Researcher: The target is a stage 0 sporulation protein A homolog from unclassified Lachnospiraceae, possibly just one domain of it: MSRTGKKVMVVDDMPTILEEAKTAIGDRYDFEGAESGGEAIEKARSMRPDIIFIDMHMPDMNGITCMQAIHRIPHMENVPILITMNDVSVITKARAYDHGAIDFLQKPFIMENMFRKIDMHLKLAEVGYLYR

The starting design is an 85-residue minibinder: SEHEKILEDLLIDVQEKLEIFEVFYARGEDVGFSSNLIEKGKKLEKDVKKAIKNFSTDNEEMFRKLRSLLQRLANILQAFKDKLQ

Predicted structure:
Amino acid sequence: MSRTGKKVMVVDDMPTILEEAKTAIGDRYDFEGAESGGEAIEKARSMRPDIIFIDMHMPDMNGITCMQAIHRIPHMENVPILITMNDVSVITKARAYDHGAIDFLQKPFIMENMFRKIDMHLKLAEVGYLYR
Amino acid sequence: SEHEKILEDLLIDVQEKLEIFEVFYARGEDVGFSSNLIEKGKKLEKDVKKAIKNFSTDNEEMFRKLRSLLQRLANILQAFKDKLQ
Repeated sequence: MSRTGKKVMVVDDMPTILEEAKTAIGDRYDFEGAESGGEAIEKARSMRPDIIFIDMHMPDMNGITCMQAIHRIPHMENVPILITMNDVSVITKARAYDHGAIDFLQKPFIMENMFRKIDMHLKLAEVGYLYR
Repeated sequence: SEHEKILEDLLIDVQEKLEIFEVFYARGEDVGFSSNLIEKGKKLEKDVKKAIKNFSTDNEEMFRKLRSLLQRLANILQAFKDKLQ
């Protein structure tokens, strides 16, 4: 059990990236990995993660489609979901926002950067910020 | 402190969303944004820039102000998306 009891799910089709993210969060949060958009949607129904990071480009669906599907799950309508990508240029972010993205994290997964995003978004969700 | 770090991270996110806002807003007159949306965008840009300029971790209202601005930025970006088909 993590120190915070908060659950972080990371969705990326590359197992090495999931291992990197698991190492980055250590024991502060409970970690759950998913290797596809479909797997992520099924896991979101059962474990109800508090925050989700989804890779933009996966073989079965893009990260924004996955995010939208998860936000349609009862009790998951307002979960913070961040899109992870290697390139966070303004143009790339603007295109993703045009398709419904809310926030981003640049890979590789680094403990300090992950904790910043997790802590801030968990606080925003706690005080009623709307992620949908 | 934890509070100060959350405020600084929130400021970064507000600045990032403002940057994206400006990409879309610059196109607004060319793609037919209503005068109401253009005026709302101008006021929001002014409010966000003022909050960035006046940012202070000692301001007890700073979290609520930045959270509110972040929500307004998210909402207006959605309205822009609906017009930019």

How does it sit?

Modeller: All structures and outcomes here are computed, not measured. Binder helix 1 runs along the target's helices, from Val90 to Asp98 and from Arg116 to Leu124. Binder helix 3 reaches the target's tail around Tyr129.

Researcher: In helix 3, binder Leu70 rests against target Tyr129. Is the leucine 70 to isoleucine mutant a weaker or stronger partner?

Modeller: Much weaker, by prediction. No reliable pose emerges. Isoleucine branches nearer the backbone, which may spoil the fit or strain the helix.

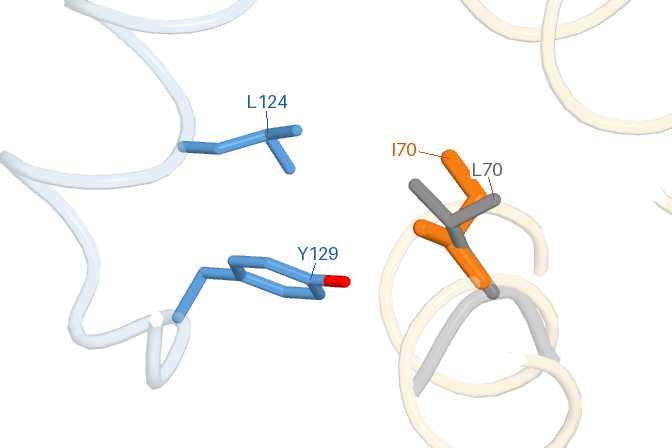
Leucine 70 to isoleucine, with the old side chain gray, the new one orange, and target Leu124 and Tyr129 blue. Here and below, any dashes link polar atoms that lie close in one sampled model; the text goes by what most predictions agree on, which may be fewer bonds.

Researcher: Binder Gln71 touches target Tyr129 and hydrogen-bonds to the Leu130 backbone. How does glutamine 71 to alanine alter recognition?

Modeller: Predicted recognition worsens sharply, and the binder's placement becomes uncertain. Alanine has no polar side chain to offer the tail, which may matter.

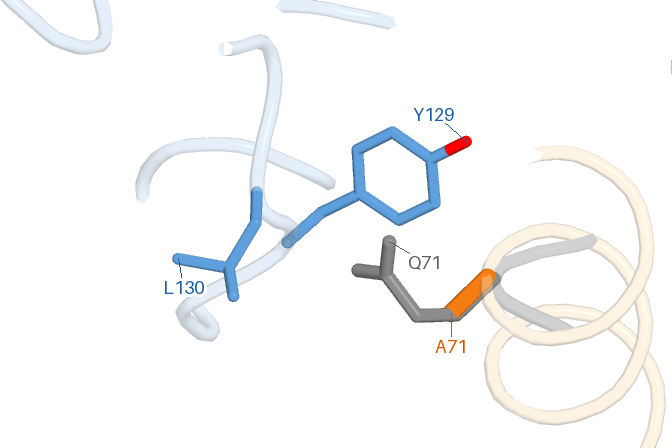
Glutamine 71 to alanine, laid onto the earlier pose, with target Tyr129 and Leu130.

Researcher: Binder Lys5, in helix 1, has no consistent target contact. Does binding get worse or better with lysine 5 to isoleucine?

Modeller: Worse, the prediction says, with no dependable pose. There is no lost lysine contact to explain that.

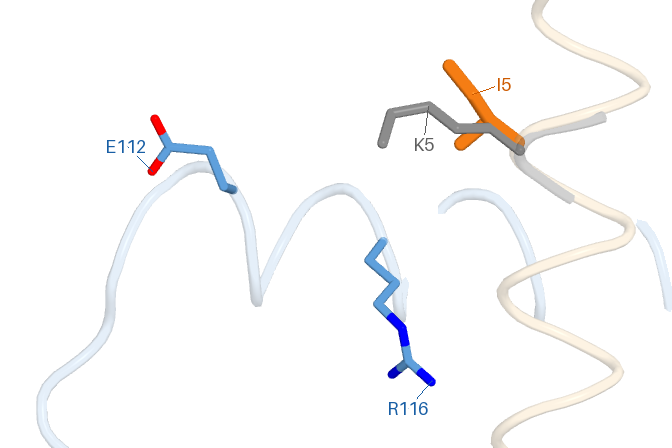
Lysine 5 to isoleucine, with target Glu112 and Arg116.

Researcher: Phe63, in binder helix 3, lies against target Lys123 and Val127. Is the phenylalanine 63 to tryptophan mutant weaker or stronger?

Modeller: Apparently neither, as modelled. The binder shifts and the tryptophan finds no lasting contact. Binder Asp13 loses its salt bridge to target Lys117, while binder Glu2 and Glu16 pair with target Lys123 and Lys93, perhaps compensating. We keep the starting design.

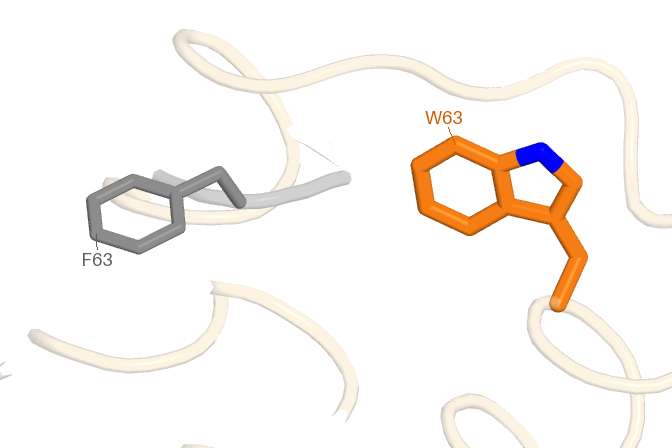
Phenylalanine 63 to tryptophan, with the old binder laid onto the new pose and no target residue near enough to draw.

Researcher: Further along helix 3, binder Lys81 touches target Asp98. What does lysine 81 to phenylalanine do to recognition?

Modeller: It is predicted to worsen, and the pose becomes unreliable. An oily ring probably suits that acidic neighbour less than a positive charge does.

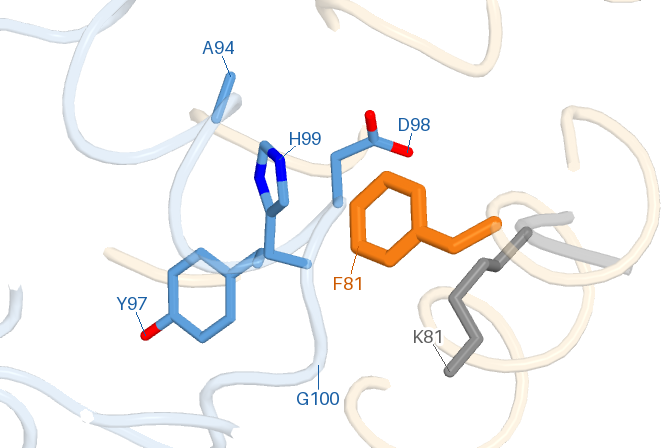
Lysine 81 to phenylalanine, with target Ala94, Tyr97, Asp98, His99 and Gly100.

Researcher: Binder Arg67 meets target Leu124 and hydrogen-bonds to the Val127 backbone. Is binding worse or better with arginine 67 to lysine?

Modeller: Most likely neither, going by the prediction. Lysine preserves both interactions and also lies against target Val127 and Tyr129, so either long, basic side chain seems adequate. Arginine stays.

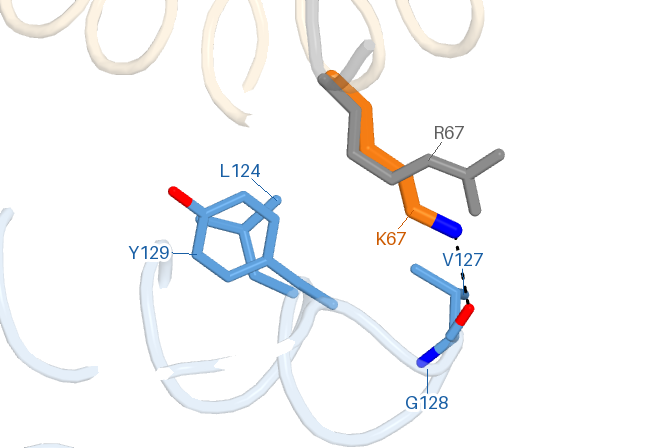
Arginine 67 to lysine, with target Leu124, Val127, Gly128 and Tyr129.

Researcher: In helix 1, binder Asp13 forms a salt bridge with target Lys117, touches Met120 and sits near the like-charged Asp103. Does aspartate 13 to methionine make a weaker or stronger partner?

Modeller: Far stronger, the prediction suggests. Methionine nestles against target Asp103, Met120 and His121, and binder Glu8 gains a salt bridge to target Arg116. Removing repulsion and adding flexible hydrophobic packing plausibly outweigh the lost bridge. This becomes the best design so far.

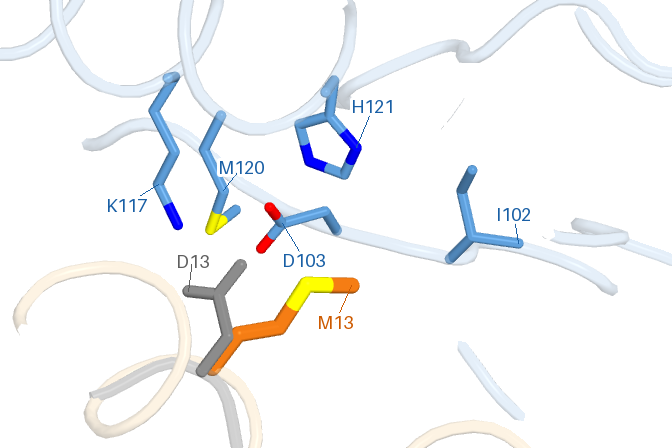
Aspartate 13 to methionine, with target Ile102, Asp103, Lys117, Met120 and His121.

Researcher: In that design, binder Lys17 leans on target Tyr97 and hydrogen-bonds to the Ile102 backbone. How does lysine 17 to arginine affect recognition?

Modeller: Computed recognition is much worse. Arginine retains those contacts and adds a hydrogen bond to Tyr97, so local interactions don't explain it. Elsewhere, binder Ile6, Glu8 and Val23 lose their target partners, hinting that the longer side chain unsettles helix 1.

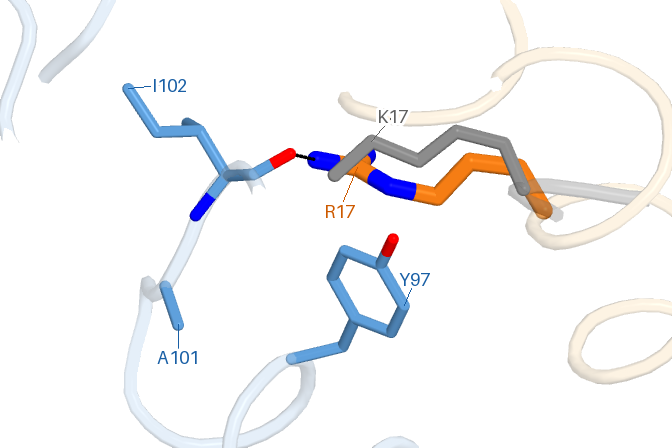
Lysine 17 to arginine, with target Tyr97, Ala101 and Ile102.

Researcher: Binder Gln71 still contacts target Tyr129 and the Leu130 backbone. Does glutamine 71 to serine worsen or improve binding?

Modeller: Neither, in the prediction, so glutamine stays. Serine only grazes Tyr129, while binder Arg67 moves onto that ring. The glutamine's hydrogen bond therefore looks dispensable here. Serine's polarity may help, but the alanine mutant lacked Met13, which clouds the comparison.

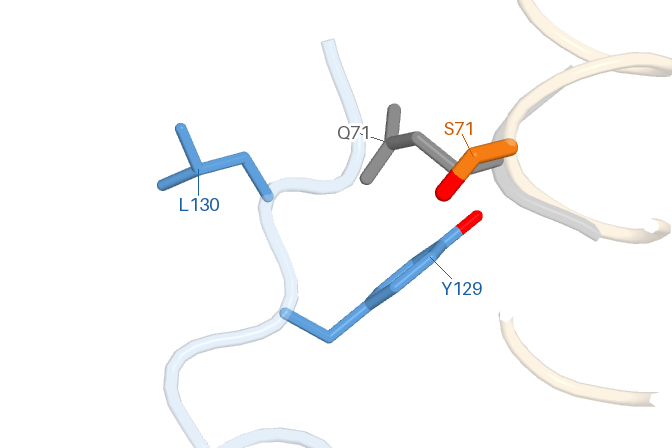
Glutamine 71 to serine, with target Tyr129 and Leu130.

Researcher: Back to binder Lys17, against target Tyr97 and the Ile102 backbone. Is the lysine 17 to histidine mutant weaker or stronger?

Modeller: Stronger, it appears from the modelling. Histidine hydrogen-bonds to Tyr97 and lets go of Ile102. The pose shifts: binder Ile12, Met13 and Val23 gain packing against target Arg116, Leu124 and Val90 respectively, though binder Leu10 leaves Leu124. A shorter side chain may let the helix settle more favorably. The best design so far now has Met13 and His17.

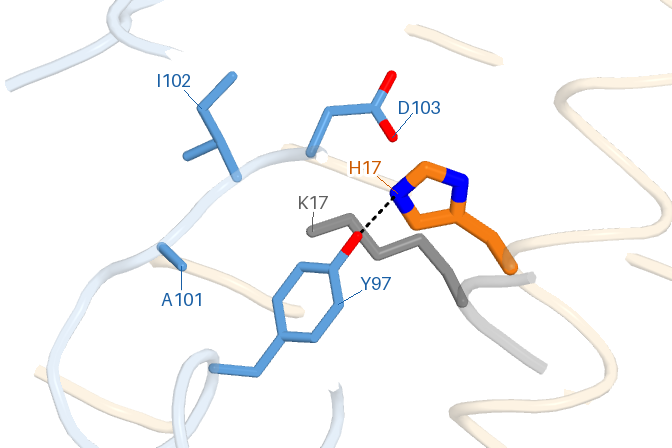
Lysine 17 to histidine, with target Tyr97, Ala101, Ile102 and Asp103.

Researcher: In this pose, binder Gln71 touches target Val127 and hydrogen-bonds to its backbone. How does glutamine 71 to phenylalanine change recognition?

Modeller: Predicted recognition falls steeply. The ring hardly reaches Val127 and cannot replace the hydrogen bond, and binder Lys81 loses target Tyr131. Both nonpolar replacements fare badly while serine is tolerated, suggesting a preference for polarity, although the backgrounds differ.

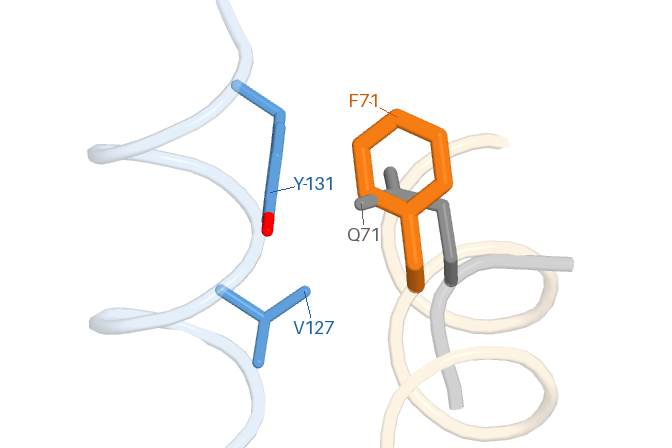
Glutamine 71 to phenylalanine, with target Val127 and Tyr131.

Researcher: Binder Leu73, in helix 3, sits against target Leu124. Does binding get worse or better with leucine 73 to phenylalanine?

Modeller: Worse, most likely, as computed. The ring still meets Leu124, but binder Met13 no longer does, and binder Lys81 loses a hydrogen bond to the target's Leu130 backbone. The extra bulk may crowd this hydrophobic patch.

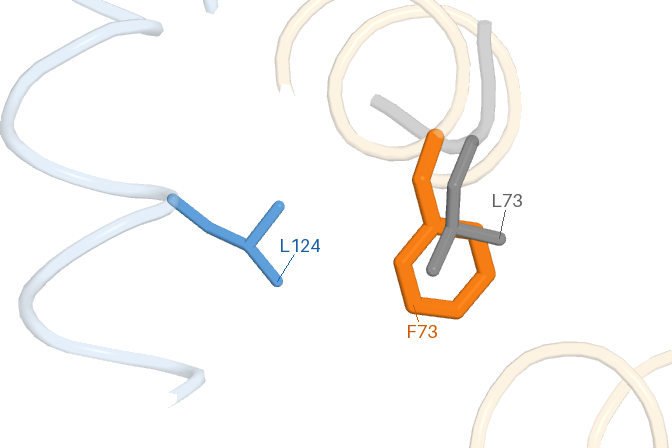
Leucine 73 to phenylalanine, with target Leu124.

Researcher: Lys49, in binder helix 2, makes no regular contact with the target. Does lysine 49 to glutamate give a weaker or stronger partner?

Modeller: Stronger, according to the prediction. Glutamate makes no regular contact either, and binder Lys81 loses its hydrogen bond to the target's Leu130 backbone, so contacts don't account for the gain. Glu49 joins Met13 and His17 in the best design so far.

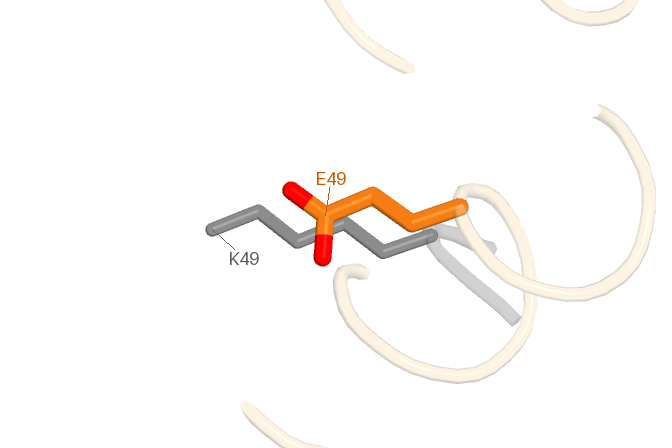
Lysine 49 to glutamate, with no target residue near enough to draw.

Researcher: Early in helix 1, binder Ile6 rests on target Lys123. What happens to recognition with isoleucine 6 to threonine?

Modeller: It is expected to worsen greatly. Threonine merely brushes target Met120, and the pose shifts. Binder Ile12 and Met13 lose target Arg116 and Leu124, while binder Glu2 approaches the like-charged target Asp119. Isoleucine's packing against the lysine's hydrocarbon stem probably steadies this end.

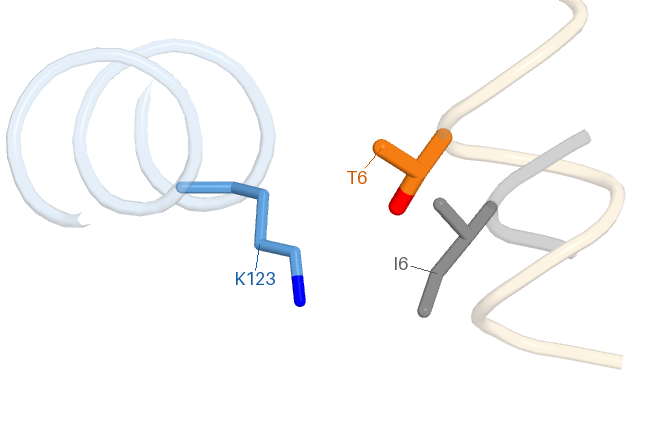
Isoleucine 6 to threonine, with target Lys123.

Researcher: Binder Lys53, in helix 2, has no persistent target contact. Is binding worse or better with lysine 53 to glutamate?

Modeller: Neither, by prediction, so lysine stays. Glutamate also stays off the target. Near target Arg116, repulsion from binder Lys5 and a salt bridge from binder Asp9 both disappear, perhaps cancelling out. Evidently not every charge reversal on helix 2 helps.

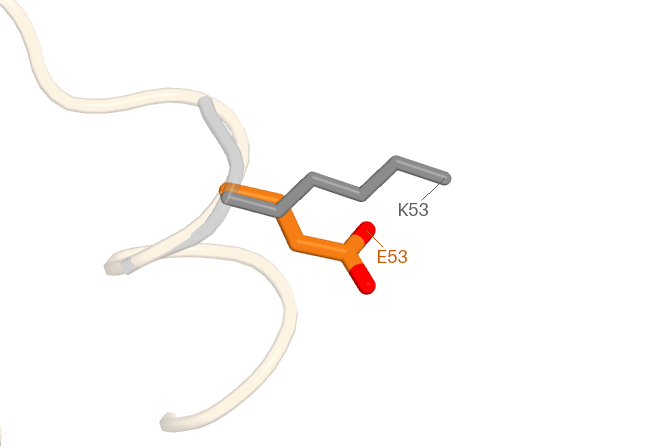
Lysine 53 to glutamate, with no target residue near enough to draw.

Researcher: Binder Gln15 is in helix 1 but has no stable target contact. Is the glutamine 15 to arginine mutant weaker or stronger?

Modeller: Apparently neither, in the model. Arginine finds no partner, presumably because this position faces away from the interface. The substitution is not kept.

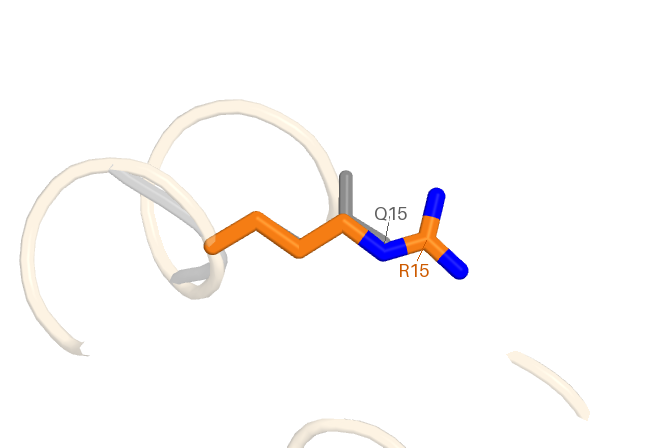
Glutamine 15 to arginine, with no target residue near enough to draw.

Researcher: Which design is best overall?

Modeller: The one combining aspartate 13 to methionine, lysine 17 to histidine and lysine 49 to glutamate. Its interface is confidently modelled, and its predicted binding is far better than the starting design's.

Its sequence is: SEHEKILEDLLIMVQEHLEIFEVFYARGEDVGFSSNLIEKGKKLEKDVEKAIKNFSTDNEEMFRKLRSLLQRLANILQAFKDKLQ

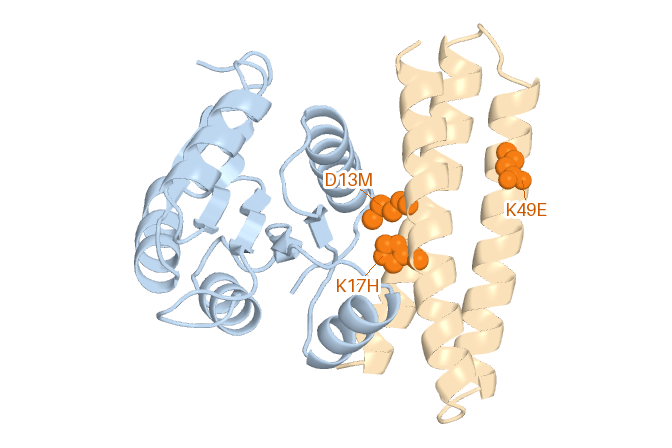
The whole final complex, with the target pale blue, the binder pale orange and the substituted side chains as orange spheres.

Researcher: What does this target want from a binder?

Modeller: The predictions favor hydrophobic packing along binder helix 1: methionine at 13 against target Met120, His121 and Leu124, and isoleucine at 6 against target Lys123. Binder Ile20, Val23 and Phe24 cover the target helix from Val90 to Asp98, though none is varied here. At binder position 17, a compact histidine hydrogen-bonding to target Tyr97 is preferred.

On binder helix 3, they favor leucines at 70 and 73, a long basic side chain at 67, a polar one at 71, and lysine over phenylalanine at 81, with this helix following the target's tail. Glutamate at binder position 49 is favored for unclear reasons.

They argue against aspartate at 13 beside target Asp103, arginine at 17, threonine at 6, isoleucine at 5 or 70, extra bulk at 73, and nonpolar side chains at 71.